The target is a ricin B lectin domain-containing protein from Streptosporangiales.

Target sequence: MRLCTTLRTTARAAASCAVTAIALTALSAPSAVADTGPPHGGGHGGGHDGGHDGGIVEIQTHADKCFDVAGISAEDRAPIIQFGCDEEVHQRFKIRRLPDGSVAIQTFSGKCLDILHGSPDDGAPLVQFRCHLNPNQRFRFAPASRGRVEIRTLAGKCLDVRGGSLDDGTPIVQFRCHGGANQRFHLASEPWSGM

Starting nanobody, numbered sequentially along the chain: EVQLVESGGGVVQPGGSLRLSCAASGSISIINQTAWYRQAPGKQRELVALIKSDGGTYSADSVKGRFTISRVNAKDTVYLQMNSLRPEDTALYYCYMARASGWDVDAYWGQGTLVTVSS

Folding the sequences together gives this model.
Amino acid sequence: MRLCTTLRTTARAAASCAVTAIALTALSAPSAVADTGPPHGGGHGGGHDGGHDGGIVEIQTHADKCFDVAGISAEDRAPIIQFGCDEEVHQRFKIRRLPDGSVAIQTFSGKCLDILHGSPDDGAPLVQFRCHLNPNQRFRFAPASRGRVEIRTLAGKCLDVRGGSLDDGTPIVQFRCHGGANQRFHLASEPWSGM
Amino acid sequence: EVQLVESGGGVVQPGGSLRLSCAASGSISIINQTAWYRQAPGKQRELVALIKSDGGTYSADSVKGRFTISRVNAKDTVYLQMNSLRPEDTALYYCYMARASGWDVDAYWGQGTLVTVSS
């Protein structure tokens, strides 16, 4: 017996994202779900003009690829992978600066990047998960060469493109910091920041 | 409207193989990604494999090297070749398609095809 079903889930961004490829500006983070993490330019405290100071960014890897919420998924535990940059919403992240100087990194569905199960171990996967802002959803940017950053976890480790691979679909994991290119990321924002 | 029809599920012994297929009705050219998810009883649905419109793929670590997702562009049929099946692969397997339009994401789910791996 054949079953045919269409189920439509809409994740909506508020905003005029009309922009030129560089315009991450007017974008508010999307809300596929109701409501809770309203995606309106959060980082109020900062007054920042873009970059990694509370704006919306692509997170670019050593392979010239982007962090990507696999499957364009709105579900908890969807993996974060590296994939060729396509300028779509699942490759854009909102940086939310927290009072203690750490950041939460929000996905298009209003969820947060999360070290799975709060593991302190090397190889622990990076996923999206509903935001609770416990330590495994809090990160710190540390400057690295050529305008890149390390993204440090509260376990004292780094986000890492697993194995240093250049391939699409490579998982982003937590790993001990070693300074390698696969642990240095570019936070690409619009060239002008009028937010 | 896009409708997804899965087929190819069934009962198979450990070490066996199955090939799932998913056919979409309607305009597939606006779909950014096609994926297979699975849900075992009492567990959350998990992503198994995906293929993007440009041909790039991803497979979950639990199935990497055993499952292969592929697409026939002329028919927009997506396949999941499942080799070396194990009892823990027993689940309802869903075809999933997603389209991003601005900040909106449309997701389409099939009804699922059951895969049972048992001796």

Every structure and binding outcome here is a computed prediction, with no experiment behind it.

The first step models three binder edits together, Lys52 to Arg, Asp54 to Ser and Ala100 to Val, and they appear to enhance binding. In CDR2, Arg52 keeps the lysine's salt bridge to target Asp68 and its packing against Phe83, while Ser54, like the aspartate, only grazes Phe83. In CDR3, the small alanine hardly reaches the target, whereas the branched valine rests against Ile72 and Glu88. Better filling of that space is a plausible reason for the gain, but the pose also shifts, and no edit can be credited alone. This design becomes the template, the best so far and the basis for further edits.

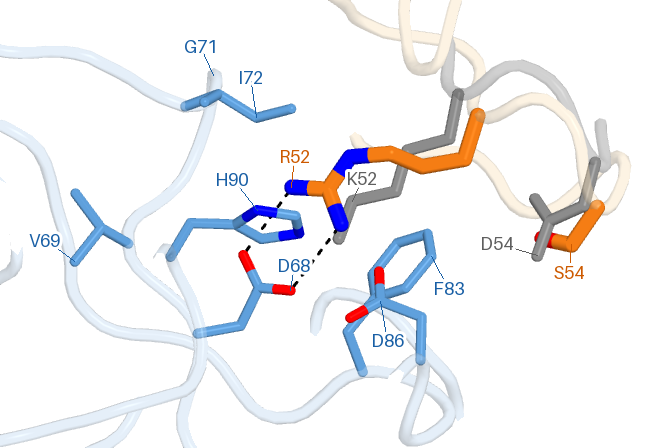
Lys52 to Arg and Asp54 to Ser near target Asp68, Phe83 and His90, with old side chains in gray, new ones in orange and target residues in blue. Only one of the repeated predictions is pictured each time, with dashes for its possible hydrogen bonds; a bond that most other predictions lack is treated as absent in the text.

The next step modifies CDR2 through Leu50 to Met, and predicted affinity rises sharply. Both side chains lie against target Ala70 and Phe83, so the difference shows mainly elsewhere. The pose shifts, binder Tyr37 gains a hydrogen bond to target Ser73, and binder Arg52 now packs against Ile72 and hydrogen-bonds to His90. Methionine is unbranched and more flexible than leucine, which may let the surrounding surfaces settle together. Met50 joins the template.

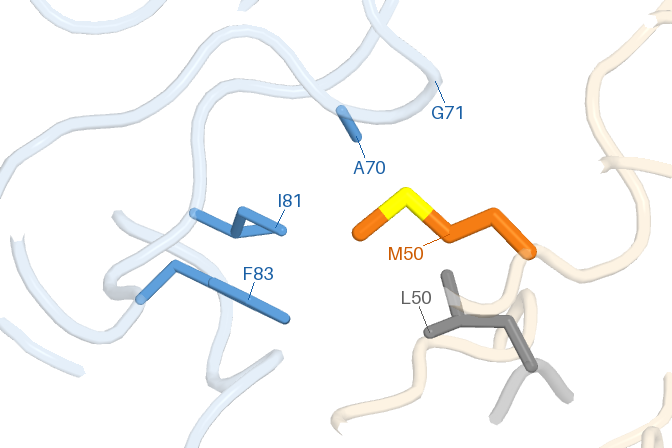
Leu50 to Met beside target Ala70, Gly71, Ile81 and Phe83.

If Asp104 to Asn goes ahead in CDR3, the template is predicted to be roughly matched as a binder. The aspartate forms a salt bridge with target Arg2, while the neutral asparagine finds no lasting partner. That bridge evidently contributes little, perhaps because water competes well for exposed charges. The template keeps Asp104.

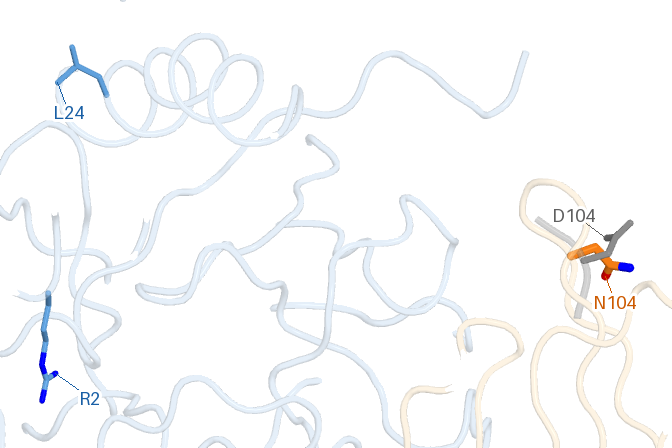
Asp104 to Asn, shown with target Arg2 and Leu24.

Modeled next are Tyr96 to Leu, Ala107 to Asn and Tyr108 to Ser, all in CDR3, and they appear to leave binding about the same. Leucine cannot make the tyrosine's hydrogen bond to the backbone of target Ile72. Position 107 trades a glancing contact with target Thr6 for equally light ones with Leu7 and Arg8, and Ser108 just brushes Leu7. Binder Tyr37 also loses its bond to Ser73, and binder Arg52 and Ala98 come away from Ile72. The contacts do not explain why these losses cost so little. None of the edits is kept.

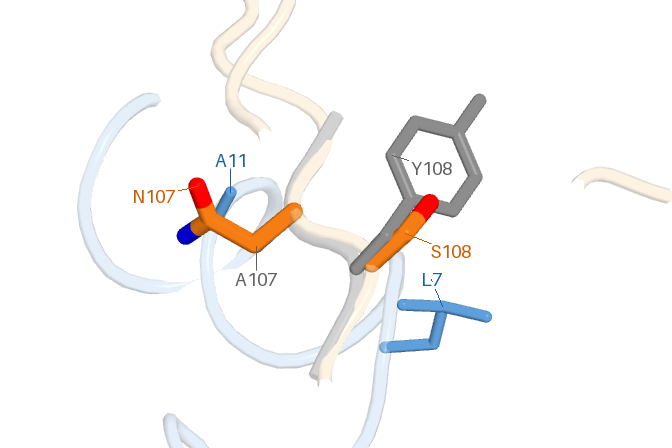
Ala107 to Asn and Tyr108 to Ser near target Leu7 and Ala11, with the old binder laid onto the new pose.

Another step alters CDR3 through Gly102 to Leu, and computed affinity falls steeply. The glycine sits at the edge of target Val89. Leucine comes within reach of Glu87, Val89 and Arg92 but packs firmly against none, and the pose shifts. Glycine takes little room and allows backbone angles that other residues resist, and the loop may depend on either property. The template is unchanged.

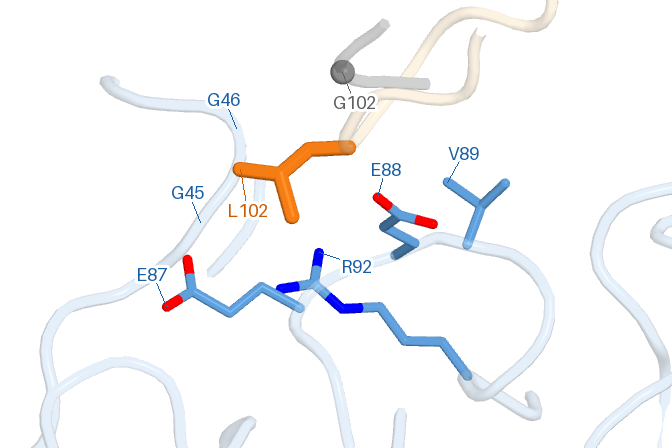
Gly102 to Leu near target Glu87, Glu88, Val89 and Arg92.

With Gly102 to Tyr, the template is expected to remain the better binder. Unlike glycine, the tyrosine packs against target Arg92 and hydrogen-bonds to it, and in the shifted pose binder Tyr58 gains contact with Ala70. However, the neighboring binder Trp103 loses its packing on Ile56, Val89 and Arg92. The penalty is smaller than with leucine, but both results suggest that a bulky residue here disturbs the way the loop sits. Gly102 stays.

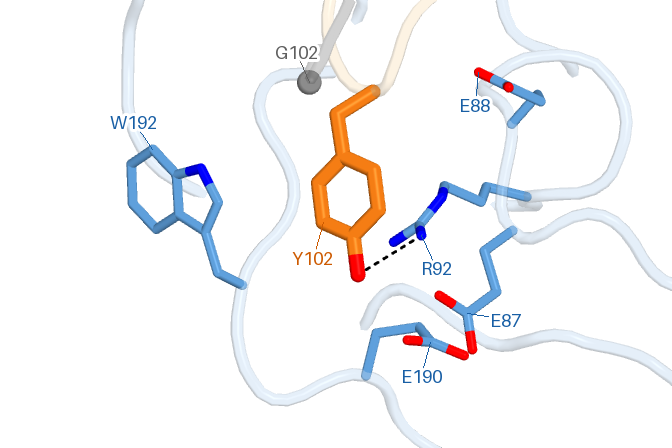
Gly102 to Tyr near target Glu87, Glu88 and Arg92.

The following step models Asn32 to Ser in CDR1, which appears to leave binding essentially unaffected. The asparagine hydrogen-bonds to target Glu88, while the shorter serine loses that bond and only skims Ile72. As at position 104, a polar contact proves dispensable in the model. The template retains Asn32.

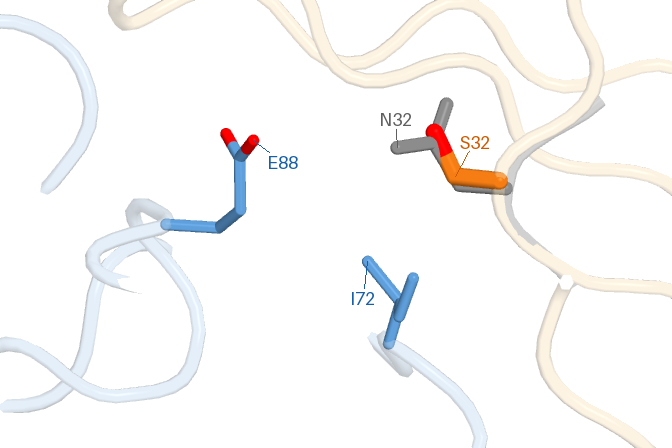
Asn32 to Ser beside target Ile72 and Glu88.

When CDR3 is modified through Val105 to Glu, predicted affinity drops heavily. The valine nestles against target Ile72 and Phe108, both hydrophobic. With glutamate, no reliable bound arrangement emerges, so its contacts cannot be read. The likely difficulty is that a carboxylate would have to shed water to enter a nonpolar site that offers no compensating charge. Val105 remains.

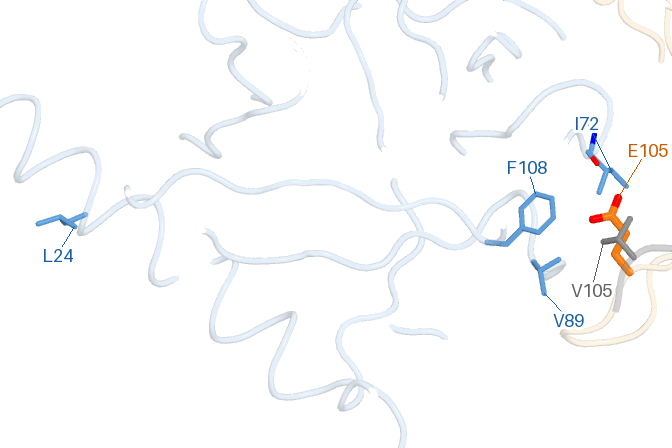
Val105 to Glu, shown with target Ile72, Val89 and Phe108.

If Asn32 to Arg, Arg52 to Leu and Trp103 to Tyr go ahead together, the template is predicted to be by far the better binder. Again the complex cannot be placed with confidence. In the template, Asn32 bonds to target Glu88, Trp103 lies against Ile56, Val89 and Arg92, and Arg52 engages Asp68, Ile72, Phe83 and His90. Leucine can supply neither the salt bridge to Asp68 nor the hydrogen bond to His90, which makes position 52 a reasonable suspect, although this step does not isolate it. All three edits are dropped.

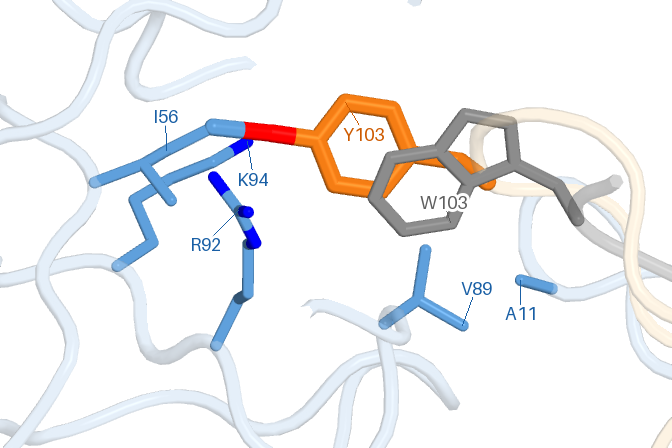
Trp103 to Tyr, shown with target Ile56, Val89 and Arg92.

The next model combines Ser54 to Met, Asp104 to Met and Tyr108 to Asn, and it appears to impair binding. None of the new side chains holds on to the target, so the faint contact of Ser54 with Phe83 and the bridge from Asp104 to Arg2 disappear without replacement. The pose moves, separating binder Arg52 from His90 and binder Trp103 from Ile56. Since asparagine at 104 gives up the same bridge harmlessly, the cause more probably lies in this wider disturbance or in the unpartnered methionines. The template stands.

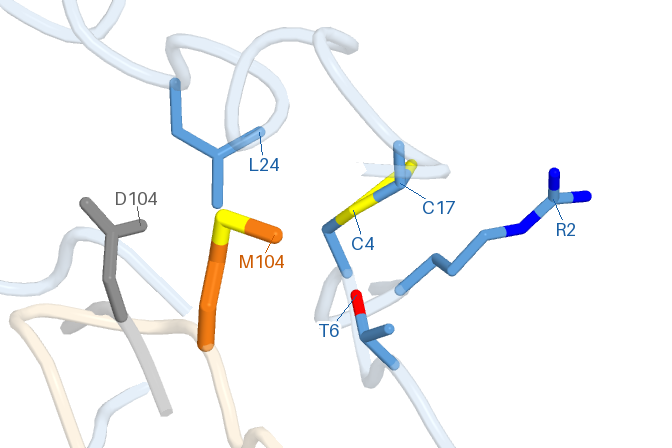
Asp104 to Met, shown with target Arg2, Cys4, Thr6 and Leu24.

Through Tyr96 to Thr the binder is modified at the base of CDR3, and its predicted affinity rises. The tyrosine's hydrogen bond to the backbone of target Ile72 is lost, as is the bond from binder Tyr37 to Ser73, and threonine makes no steady contact of its own. Meanwhile binder Asp106 gains a salt bridge to target Arg8. The benefit therefore seems indirect, perhaps because a small polar residue lets the loop sit differently. Merely removing the ring may not suffice, since leucine here, alongside other edits, brings no gain. Thr96 enters the template.

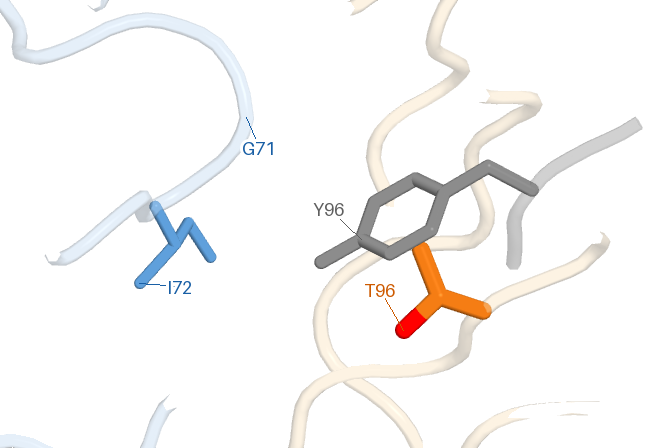
Tyr96 to Thr near target Gly71 and Ile72.

Should Trp103 to Phe go ahead, the new template is expected to be about equaled. The tryptophan in this template packs against target Val89. Phenylalanine preserves that contact and adds Ala13, while the bridge between binder Asp106 and target Arg8 lapses. A smaller aromatic ring thus seems adequate, and that bridge is unlikely to be the whole explanation for the preceding gain. Trp103 is retained.

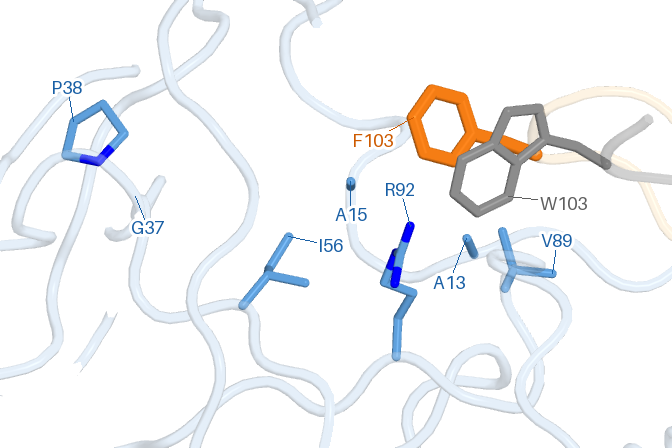
Trp103 to Phe, shown with target Ala13, Ile56, Val89 and Arg92.

A further step models Ser54 to Ala, Val100 to Ser and Val105 to Ile, which together appear to impair binding severely. Ala54 no longer brushes target Phe83. Ser100 exchanges the valine's packing on Ile72 and Glu88 for a hydrogen bond to Glu88, and binder Asn32 loses its own bond to that glutamate. Ile105 keeps Ile72 and Phe108 and also reaches Val89, and binder Arg52 gains a salt bridge to Asp86. Lost nonpolar cover over Ile72, or crowding by the larger isoleucine, could outweigh these additions, but the edits cannot be separated. The template does not change.

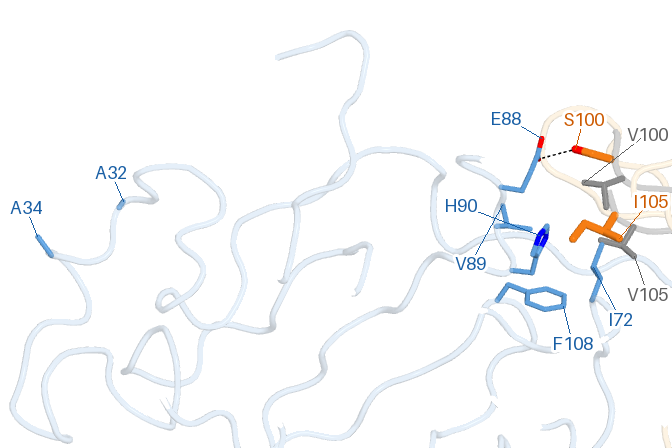
Val105 to Ile and Val100 to Ser near target Ile72, Glu88, Val89 and Phe108.

With CDR3 modified through Ser101 to Thr, Trp103 to Phe and Asp104 to Asn, computed affinity holds steady. Positions 101 and 104 have no stable hold on the target either before or after. Phe103 leaves target Val89 and settles on Trp192 and Met195 near the chain's end. Such a change of partners at no apparent cost suggests that the loop tip has no single required resting place. These edits are not carried forward.

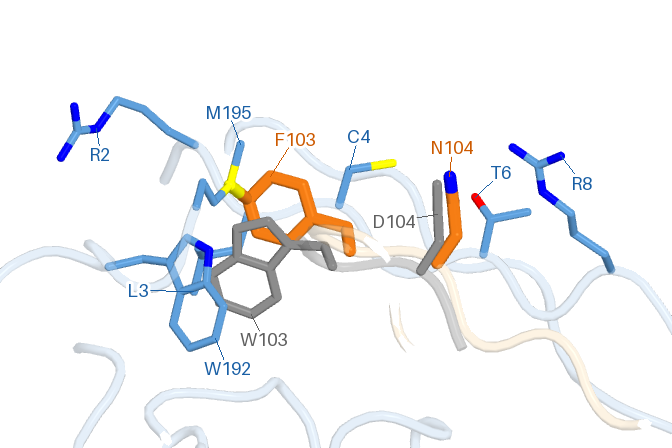
Trp103 to Phe and Asp104 to Asn, shown with target Arg2, Trp192 and Met195.

If Thr96 to Asn accompanies Trp103 to Phe and Asp104 to Asn, the template is again predicted to be about matched. Asn96 lightly touches target Gly71, where threonine has no steady contact, and Asn104 stays unengaged. The pose shifts, and Phe103 lies against Trp192 and Gly194 instead of Val89. The result is consistent with position 96 accepting another small polar residue, but it offers no advantage, and the template is kept.

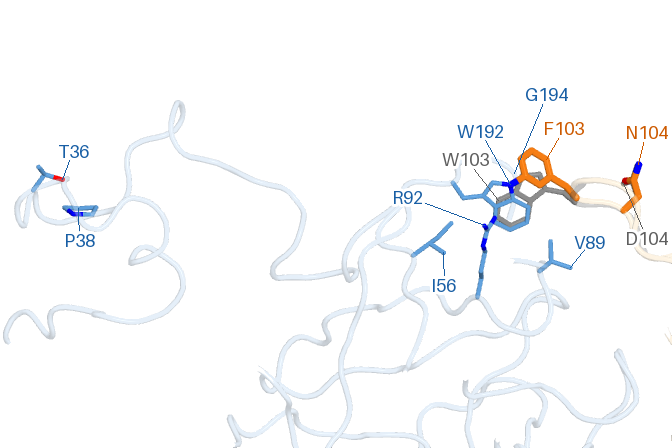
Trp103 to Phe and Asp104 to Asn, shown with target Val89, Trp192 and Gly194.

The best design overall therefore carries Leu50 to Met, Lys52 to Arg, Asp54 to Ser, Tyr96 to Thr and Ala100 to Val. It is predicted to bind far better than the starting nanobody, with a confidently modeled interface.

Its sequence is: EVQLVESGGGVVQPGGSLRLSCAASGSISIINQTAWYRQAPGKQRELVAMIRSSGGTYSADSVKGRFTISRVNAKDTVYLQMNSLRPEDTALYYCTMARVSGWDVDAYWGQGTLVTVSS

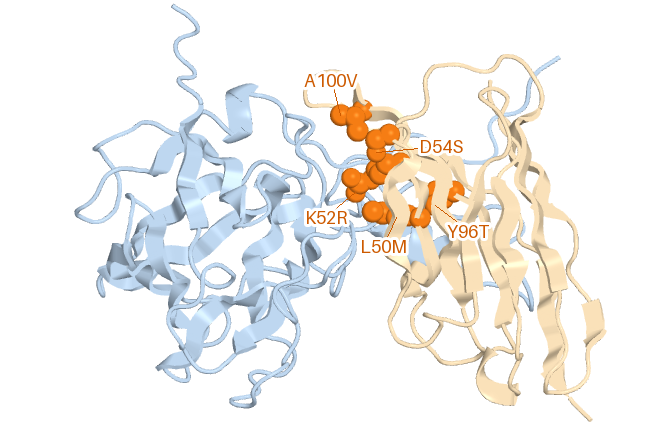
The whole final complex, with the target in pale blue, the binder in pale orange and side chains that differ from the start as orange spheres.

The predictions favor a binder that covers the target's Ala70, Gly71 and Ile72 and the nearby Phe83 and Phe108. Binder position 50 does best with flexible methionine against Ala70 and Phe83. Arginine suits position 52, where it pairs with Asp68, bonds to His90 and packs as well. Compact nonpolar residues, Ala98, Val100 and Val105, surround Ile72. Binder Gln33, Leu47 and Tyr58 extend this surface, and Gln44, Arg45 and Asp61 meet target Arg77, Glu75 and Arg162 respectively, although none of these binder positions is varied here.

Within CDR3, the models favor a small polar residue at 96 and glycine at 102, and accept either tryptophan or phenylalanine at 103. They argue against bulk at 102 and a negative charge at 105 and, less certainly because the edits come in groups, against giving up Arg52 or Val100. Added hydrogen bonds and salt bridges do not reliably improve predicted binding, and the well-fitted packing around Ile72 and Phe83 seems the more important thing to preserve.